# Side-chain replacements in a nanobody against a Pseudomonas DUF3077 protein

The target was a DUF3077 domain-containing protein from Pseudomonas, possibly a single domain of it: MPDSCPNYLAKMLPSLNPAEAAELVPSVGALKALGLEDNSQFTAALYLMEMLKATTEAELDMHMNQGKGFAEGLSCAKQISSSMCVSLCDLFDEAAQRGRLRIAA

The starting binder was this nanobody, numbered sequentially along the chain: EVQLLESGGGLVQPGGSLRLSCAASGRSLSNSIMAWFRQAPGKERELVSEISFLGSTRYADSVKGRFTISRDNSKNTLYLQMNSLKPEDTAVYYCNALVGEDGDAVDYWGQGTLVTVSS

Folding the sequences together gives this model.
């Protein structure tokens, strides 16, 4: 039985309201599907949380790039493949697109 | 396995201050979200404040401007400085850490420390 994305988010982000949790559901689902090592998966989720809390595009982009830097660091240390690194960076790009819609509204 | 040990609770008069501490052991919590919750008699447990692994903070509206959360990762310790205390702040205060474990996120809780604000 797969974990529910809302339950996973509620455990990770105790201050999230329902709208914030709904914005993250696609990203956390995609993240869990990548099959990263536990600490790496959790750390990536922490960066997604920082992006969710961003109130300006500058903050959002900063946290997106922190997450991408983390992915590149894992690849450099040979903890993930090049294709996994691309997938993780794409995940952060997609999360940033959702965040831009929220900030522009 | 993580153990959280709160301290610093006690009896204080309105307008007073207390500093709560939560010492963590068993693993480093530098890659965690840490928080203080409280539960007053007859009420549900509520979030008081949280601090991210990057140091960003959130506060409940009822404590904003009076309470300050901080963390010292070198000491594996979370703090809550509580100023301008009111009778409404009377509660058991709990330390919480959210960590990655077993492919998911796991909450660890302390036993709680009682804060009583009474004239």
């Amino acid at each position: 039985m797969p974990d529910s994305c809302p339950n996973y988010l509620a455990k990770m982000l105790p201050s999230l309201n329902p709208a914030e949790a709904a914005e993250l559901v696609p990203s956390v689902g995609a993240l869990k599907a990548l099959g990263l090592e536990d600490n790496s998966q959790f750390t990536a989720a922490l960066y997604l949380m920082e992006m969710l809390k961003a109130t300006t595009e500058a903050e959002l982009d900063m946290h997106m790039n922190q997450g991408k830097g983390f992915a590149e660091g894992l690849s450099c240390a040979k903890q993930i493949s090049s294709s996994m690194c691309v997938s993780l960076c794409d995940l952060f790009d997609e999360a940033a697109q959702r965040g831009r819609l929220r900030i522009a509204a | 396995e993580v153990q959280l040990l709160e301290s610093g609770g006690g009896l204080v008069q309105p307008g007073g201050s207390l500093r709560l501490s939560c010492a963590a052991s068993g693993r480093s919590l530098s890659n965690s979200i840490m928080a203080w919750f409280r539960q007053a008699p007859g009420k549900e447990r509520e979030l008081v404040s949280e601090i991210s692994f990057l140091g960003s903070t959130r506060y409940a509206d009822s404590v904003k401007g009076r309470f300050t959360i901080s963390r010292d990762n070198s000491k594996n310790t979370l703090y809550l400085q509580m100023n301008s205390l009111k009778p409404e702040d009377t509660a058991v205060y709990y330390c919480n850490a959210l960590v990655g474990e077993d492919g998911d996120a796991v909450d660890y809780w302390g036993q709680g420390t009682l804060v009583t604000v009474s004239s």

Every structure and outcome described here was predicted by computation, and none was measured in an experiment.

Design 1. Ser52Asp + Leu54Asp changed the binder's CDR2, where Ser52 had hydrogen-bonded to the target's Glu50 and Leu54 had rested against the target's Tyr47 and Glu50. The design was a poorer predicted binder than the starting sequence, which remained the incumbent. It could not be placed reliably on the target. Two carboxylates beside a glutamate would probably be repelled, and they also displaced a hydrogen-bond donor and a nonpolar surface.

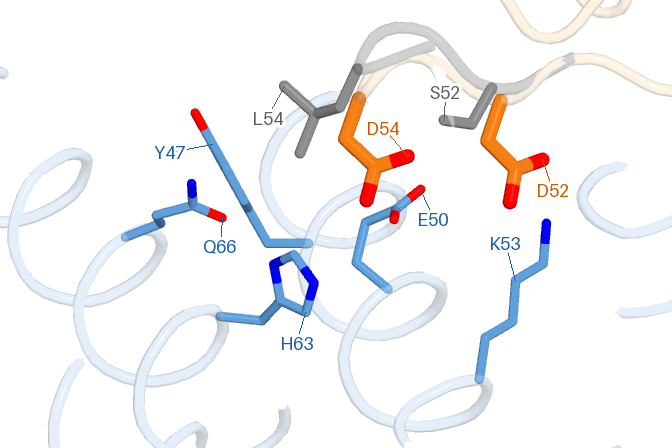
Ser52Asp + Leu54Asp laid onto the earlier design's pose, with old side chains in gray, new ones in orange, and the target's Tyr47, Glu50, Lys53, His63 and Gln66 in blue. The close-ups each come from a single predicted structure, whose polar contacts are dashed; the text goes by what most predictions agree on, which may be fewer bonds.

Design 2. Gly100Phe + Asp107Gln altered two CDR3 residues that had only grazed the target's Phe42 and Lys11, respectively. Predicted affinity fell. No dependable binding arrangement emerged. A phenyl ring may have crowded the loop or denied it a conformation open to glycine, but the two replacements could not be judged apart.

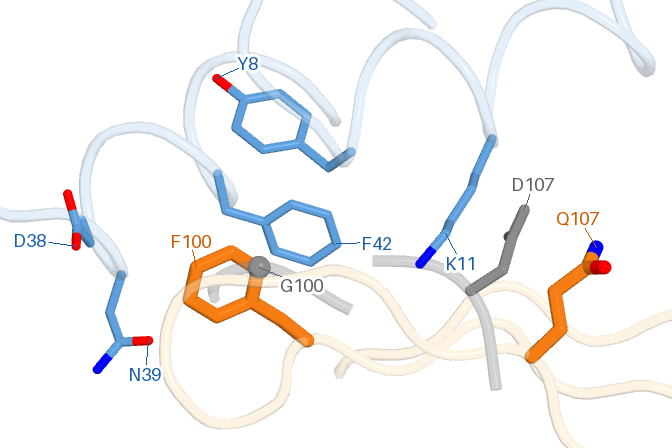
Gly100Phe + Asp107Gln with the target's Tyr8, Lys11, Asp38, Asn39 and Phe42.

Design 3. Asp102Asn + Asp107Ser removed two negative charges from CDR3. Asp102 had lain at the edge of contact with the target's Asp38, and Asp107 with its Lys11. This design was predicted to bind more tightly and became the incumbent. Both new residues were as peripheral as the old, so contacts did not explain the gain. Relief of repulsion from Asp38 was a possible cause, though neither replacement was tested alone.

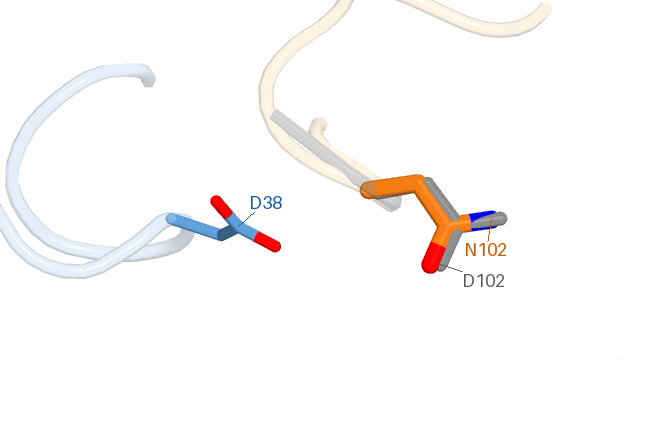
Asp102Asn with the target's Asp38.

Design 4. Phe53Tyr added a hydroxyl to a CDR2 ring that had lain against the target's Leu46, Tyr47 and Glu50. The result was expected to be a much weaker binder than the incumbent, and its position on the target was uncertain. The site may have had no room for the hydroxyl, or no partner to make up for the water it would shed.

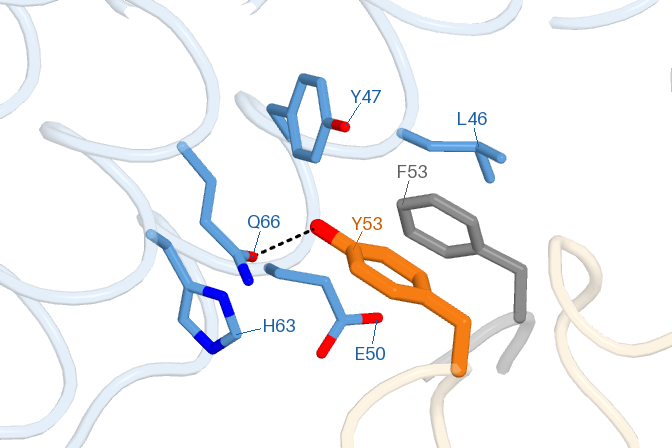
Phe53Tyr with the target's Leu46, Tyr47, Glu50, His63 and Gln66.

Design 5. Phe53Ile put a branched aliphatic side chain in place of the same ring, which had covered the target's Leu46, Tyr47 and Glu50. Predicted affinity fell sharply, and no trustworthy complex was obtained. Hydrophobicity alone was apparently insufficient. Read with design 4, this suggested that the helix surface suited the flat shape and particular size of phenylalanine.

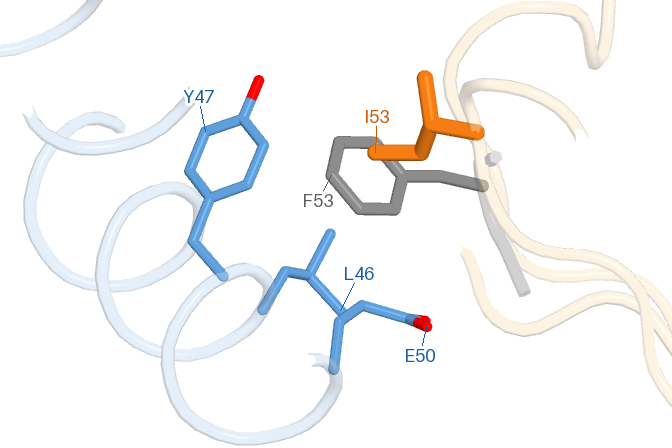
Phe53Ile with the target's Leu46, Tyr47 and Glu50.

Design 6. Asn31Glu + Asn102Ser changed a CDR1 residue that had hydrogen-bonded to the target's Thr43 and a CDR3 residue that had skimmed its Asp38. The design was predicted to bind more weakly. Glu31 only brushed the target's Phe42, Thr43 and Leu46, while Ser102 remained marginal. The binder's Asp104 gained a salt bridge to the target's Lys32, but its Leu98 lost contact with the target's Met12. That loss and the missing Thr43 bond may have outweighed the new ion pair.

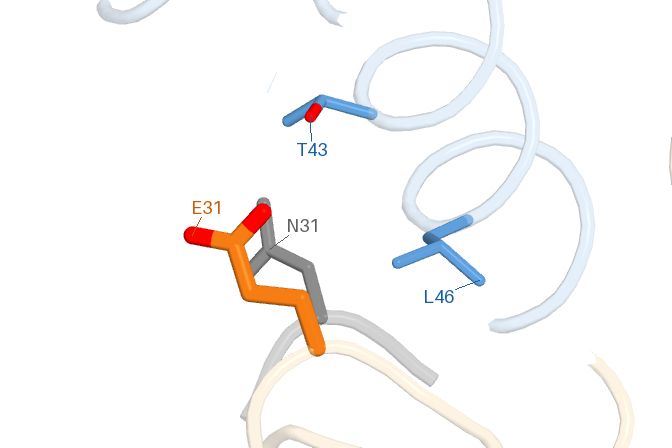
Asn31Glu with the target's Thr43 and Leu46.

Design 7. Ser52Arg + Gly103Lys introduced two long, positive side chains. Ser52 had hydrogen-bonded to the target's Glu50, and the backbone of Gly103 in CDR3 to its Asp38. This was a far poorer predicted binder, with no reliable placement on the target. Although both charges complemented nearby acids, their bulk probably could not be accommodated where such small residues had approached the target closely.

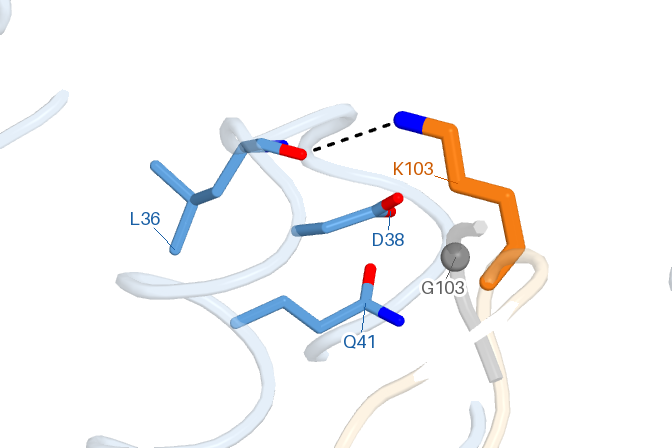
Gly103Lys with the target's Leu36, Asp38 and Gln41.

Design 8. Ala105Gly removed one methyl group from CDR3, at a residue that in the incumbent had pressed against the target's Tyr8, Lys11 and Met12. Predicted affinity rose sharply, and the design became the incumbent, retaining the replacements of design 3. Gly105 itself scarcely met the target's Met12 and Phe42, and the bond from the binder's Gly103 to the target's Asp38 disappeared. However, the binder's Leu98 gained packing against the target's Leu13 and Phe42, and framework Phe37 reached the target's Ser15. A smaller, more flexible residue probably let the loop settle so that other side chains fitted more closely.

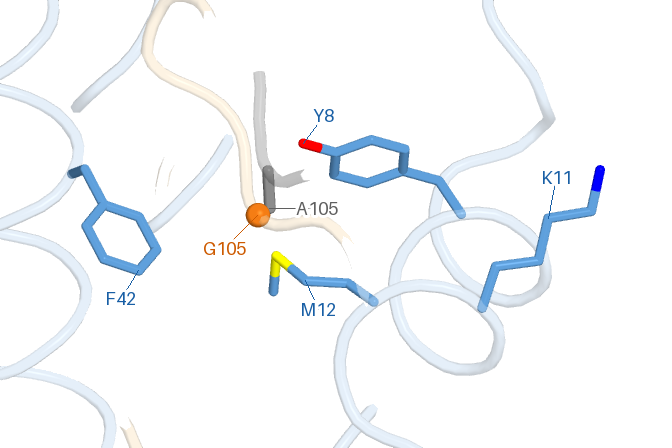
Ala105Gly with the target's Tyr8, Lys11, Met12 and Phe42.

Design 9. Ile33Leu + Asp104Glu made two chemically conservative changes. Ile33 in CDR1 had nestled against the target's Leu13, Leu46 and Met49, while Asp104 in CDR3 had formed a hydrogen bond to its Tyr8 and a salt bridge to its Lys32. The design was predicted to bind much more weakly. Leu33 made only glancing contact with the target's Ser15, Met49 and Lys53. Glu104 kept the salt bridge but lay against Tyr8 without bonding to it, and the binder's Phe53 drew away from the target's Glu50. Altered branching and extra length had apparently disturbed both fits, in unknown proportions.

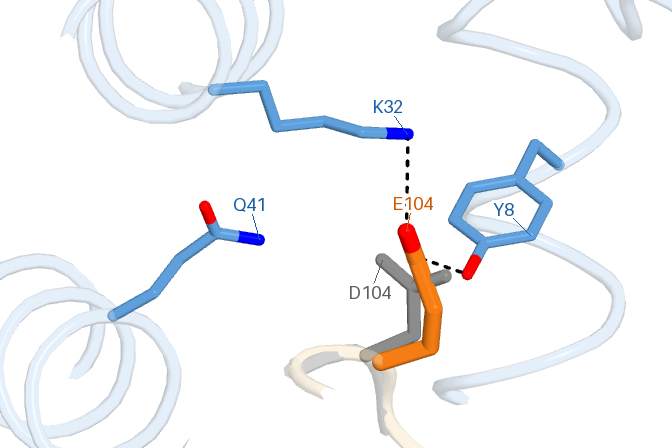
Asp104Glu with the target's Tyr8, Lys32 and Gln41.

Design 10. Phe53Val + Ser56Thr placed two beta-branched residues in CDR2. Phe53 had covered the target's Leu46, Tyr47 and Glu50, and Ser56 had hydrogen-bonded to that same glutamate. A much weaker binder was expected, and the complex could not be modelled with confidence. Loss of the ring could have sufficed, as in design 5, so little was learned about threonine, which kept a hydroxyl.

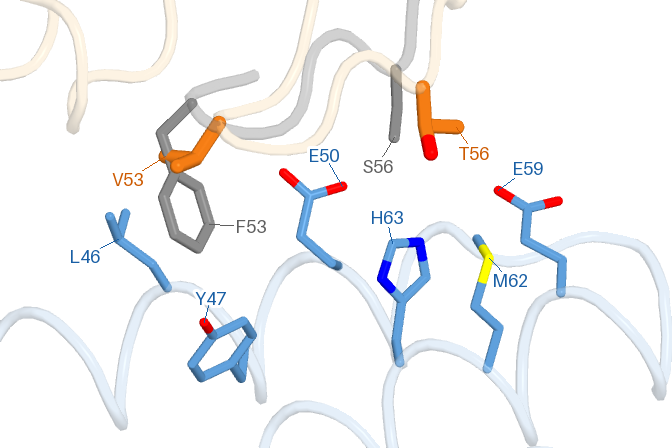
Phe53Val + Ser56Thr with the target's Leu46, Tyr47, Glu50, Glu59, Met62 and His63.

Design 11. Ser56Phe + Leu98Ile changed a CDR2 hydrogen-bond donor to the target's Glu50 and a CDR3 residue that had sat among the target's Met12, Leu13, Phe42 and Met49. Predicted affinity fell steeply. No convincing arrangement of the two proteins was found. Phenylalanine could not supply the serine's bond, and isoleucine may have fitted the nonpolar cluster poorly; either could have been responsible.

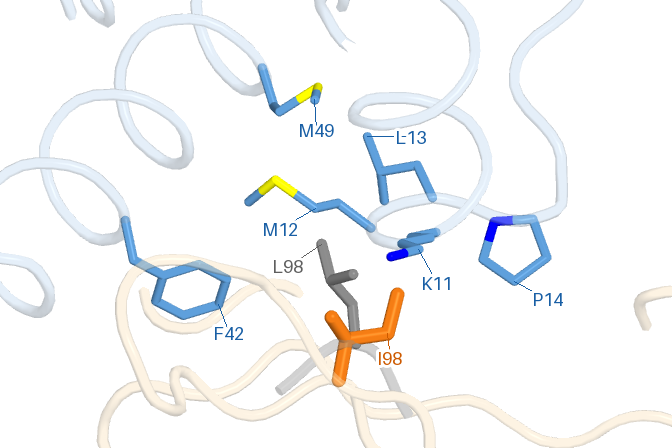
Leu98Ile with the target's Lys11, Met12, Leu13, Pro14, Phe42 and Met49.

Design 12. Asn31Tyr + Phe53Arg replaced the binder's hydrogen-bond partner for the target's Thr43 and the ring that had rested on the target's Leu46, Tyr47 and Glu50. The design was a much poorer predicted binder and had no well-defined placement. Arginine might have paired with the glutamate, but it probably served the leucine and tyrosine badly. The contribution of Tyr31 could not be separated.

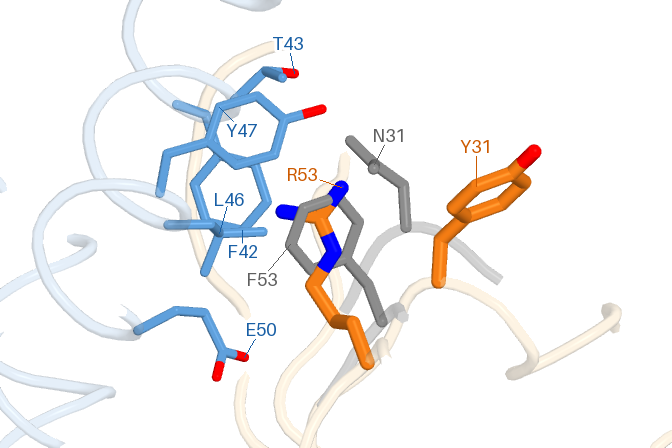
Asn31Tyr + Phe53Arg with the target's Phe42, Thr43, Leu46, Tyr47 and Glu50.

Design 13. Ser52Trp + Leu54Met changed the CDR2 serine bonded to the target's Glu50 and the leucine lying on its Tyr47 and Glu50. Binding was predicted to be far weaker, and the mode of binding was unresolved. Methionine preserved nonpolar character, so the large indole was the likelier difficulty. This agreed with design 7 in suggesting little space at position 52, although that position was never changed alone.

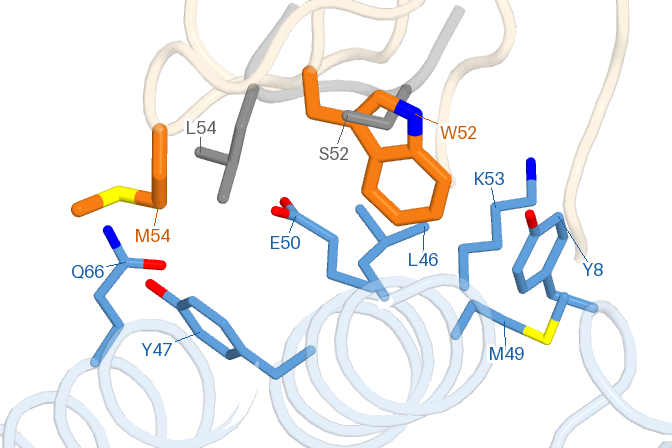
Ser52Trp + Leu54Met with the target's Tyr8, Leu46, Tyr47, Met49, Glu50, Lys53 and Gln66.

Design 14. Leu54Tyr set an aromatic ring where the CDR2 leucine had contacted the target's Tyr47 and Glu50. Predicted affinity fell by a large margin, and no credible complex resulted. Because this replacement stood alone, it pointed to a preference at position 54 itself, probably for a compact, branched, nonpolar side chain over a long, rigid one.

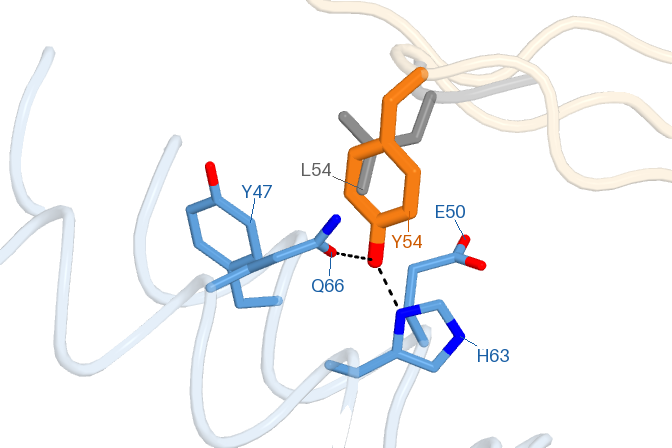
Leu54Tyr with the target's Tyr47, Glu50, His63 and Gln66.

Design 15. Asp104Gly removed the CDR3 carboxylate that had engaged the target's Tyr8 and Lys32. The design was expected to be a weaker binder. Gly104 made neither polar interaction and merely grazed the target's Phe42. In contrast to neighboring position 105, this position apparently gained more from its side chain than from added flexibility.

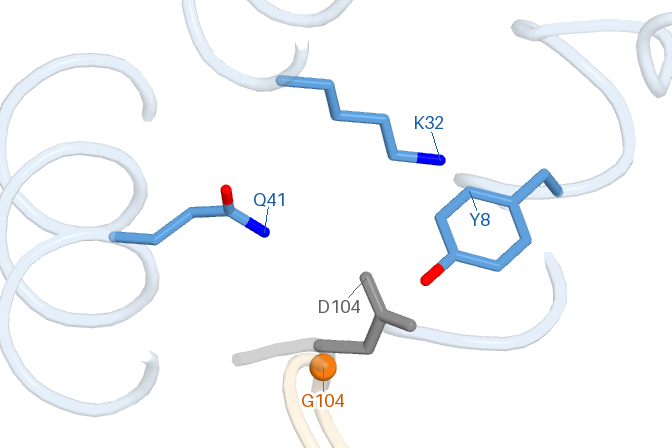
Asp104Gly with the target's Tyr8, Lys32 and Gln41.

Design 16. Asn31His + Asp104Glu changed the CDR1 residue bonded to the target's Thr43 and the CDR3 residue bonded to its Tyr8 and Lys32. This was a poorer predicted binder. His31 kept the Thr43 bond and added packing against the target's Phe42, Thr43 and Leu46. Glu104 again held Lys32 but missed the Tyr8 bond. The binder's Phe53 and Leu98 also lost contact with the target's Glu50 and Phe42, respectively. These losses probably exceeded the gains, and the milder decline hinted that Ile33Leu had added to the cost in design 9.

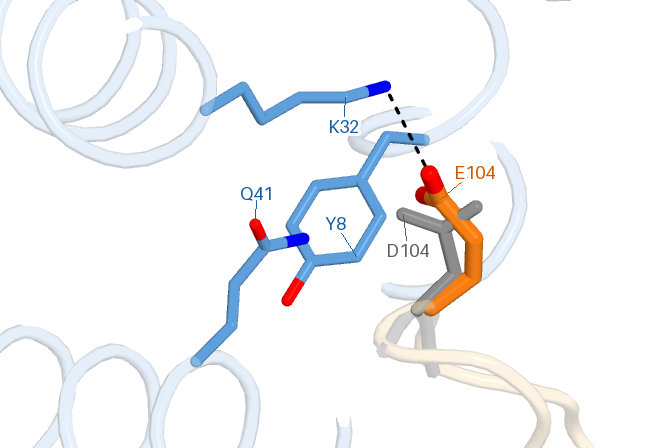
Asp104Glu with the target's Tyr8, Lys32 and Gln41.

Design 17. Asn31Leu + Ser107Lys replaced two hydrogen-bonding residues: Asn31 had bonded to the target's Thr43, and Ser107, in the current incumbent, to the backbone of its Met12. The design was predicted to bind far more weakly. Leu31 hardly reached the target's Phe42, Thr43 and Leu46. Lys107 lay against the target's Lys11, which gained a salt bridge from the binder's Asp104. Both hydrogen bonds were gone, as were the Phe37 and Leu98 contacts gained in design 8. The long lysine, set beside a like charge, may have unseated CDR3, though Leu31 could also have contributed.

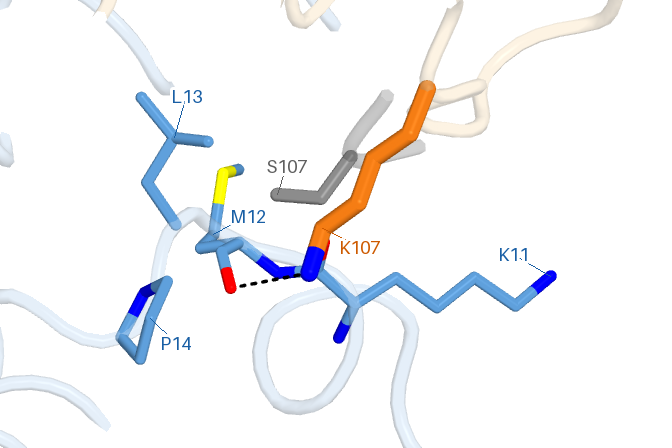
Ser107Lys with the target's Lys11, Met12, Leu13 and Pro14.

The best design overall was design 8, carrying Asp102Asn + Ala105Gly + Asp107Ser. It was a far better predicted binder than the starting nanobody, although its interface was modelled with only moderate confidence. Its sequence was: EVQLLESGGGLVQPGGSLRLSCAASGRSLSNSIMAWFRQAPGKERELVSEISFLGSTRYADSVKGRFTISRDNSKNTLYLQMNSLKPEDTAVYYCNALVGENGDGVSYWGQGTLVTVSS

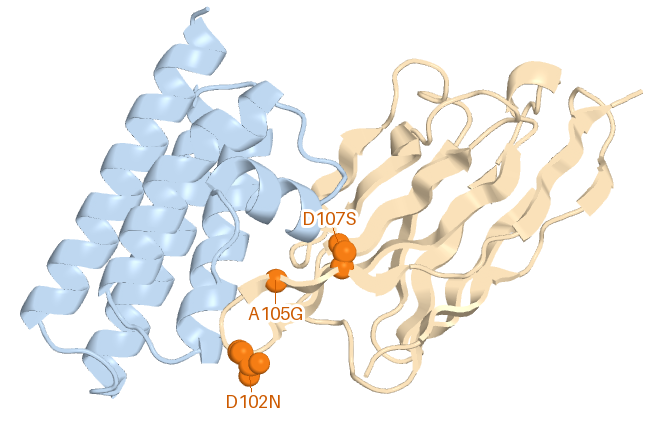
The whole final complex, with the target in pale blue, the binder in pale orange, and side chains that differ from the start as orange spheres.

The predictions favored a binder with closely fitted nonpolar side chains. Phenylalanine at 53 and leucine at 54 covered the target helix bearing Leu46, Tyr47 and Glu50, while isoleucine at 33 and leucine at 98 shared the surface formed by the target's Met12, Leu13, Phe42, Leu46 and Met49. Framework Phe37, Leu47 and Trp109, with Asn96 of CDR3, lay against the target's Pro14 and Ser15.

Around this core, the favored polar residues were mostly short: serines at 52 and 56 for the target's Glu50, asparagine at 31 for its Thr43, aspartate at 104 for its Tyr8 and Lys32, and serine at 107 for the backbone of its Met12. The binder's own Glu50 and Arg58, never varied, formed salt bridges to the target's Lys53 and Glu20, respectively. CDR3 fared best with glycine at 105 and neutral residues at 102 and 107.

The predictions most clearly disfavored exchanging Phe53, even for tyrosine, placing tyrosine at 54, and removing the carboxylate at 104. Paired replacements argued, less directly, against acids beside the target's Glu50, bulk at binder positions 52, 56, 100, 103 and 107, and changes of branching or length at 33, 98 and 104.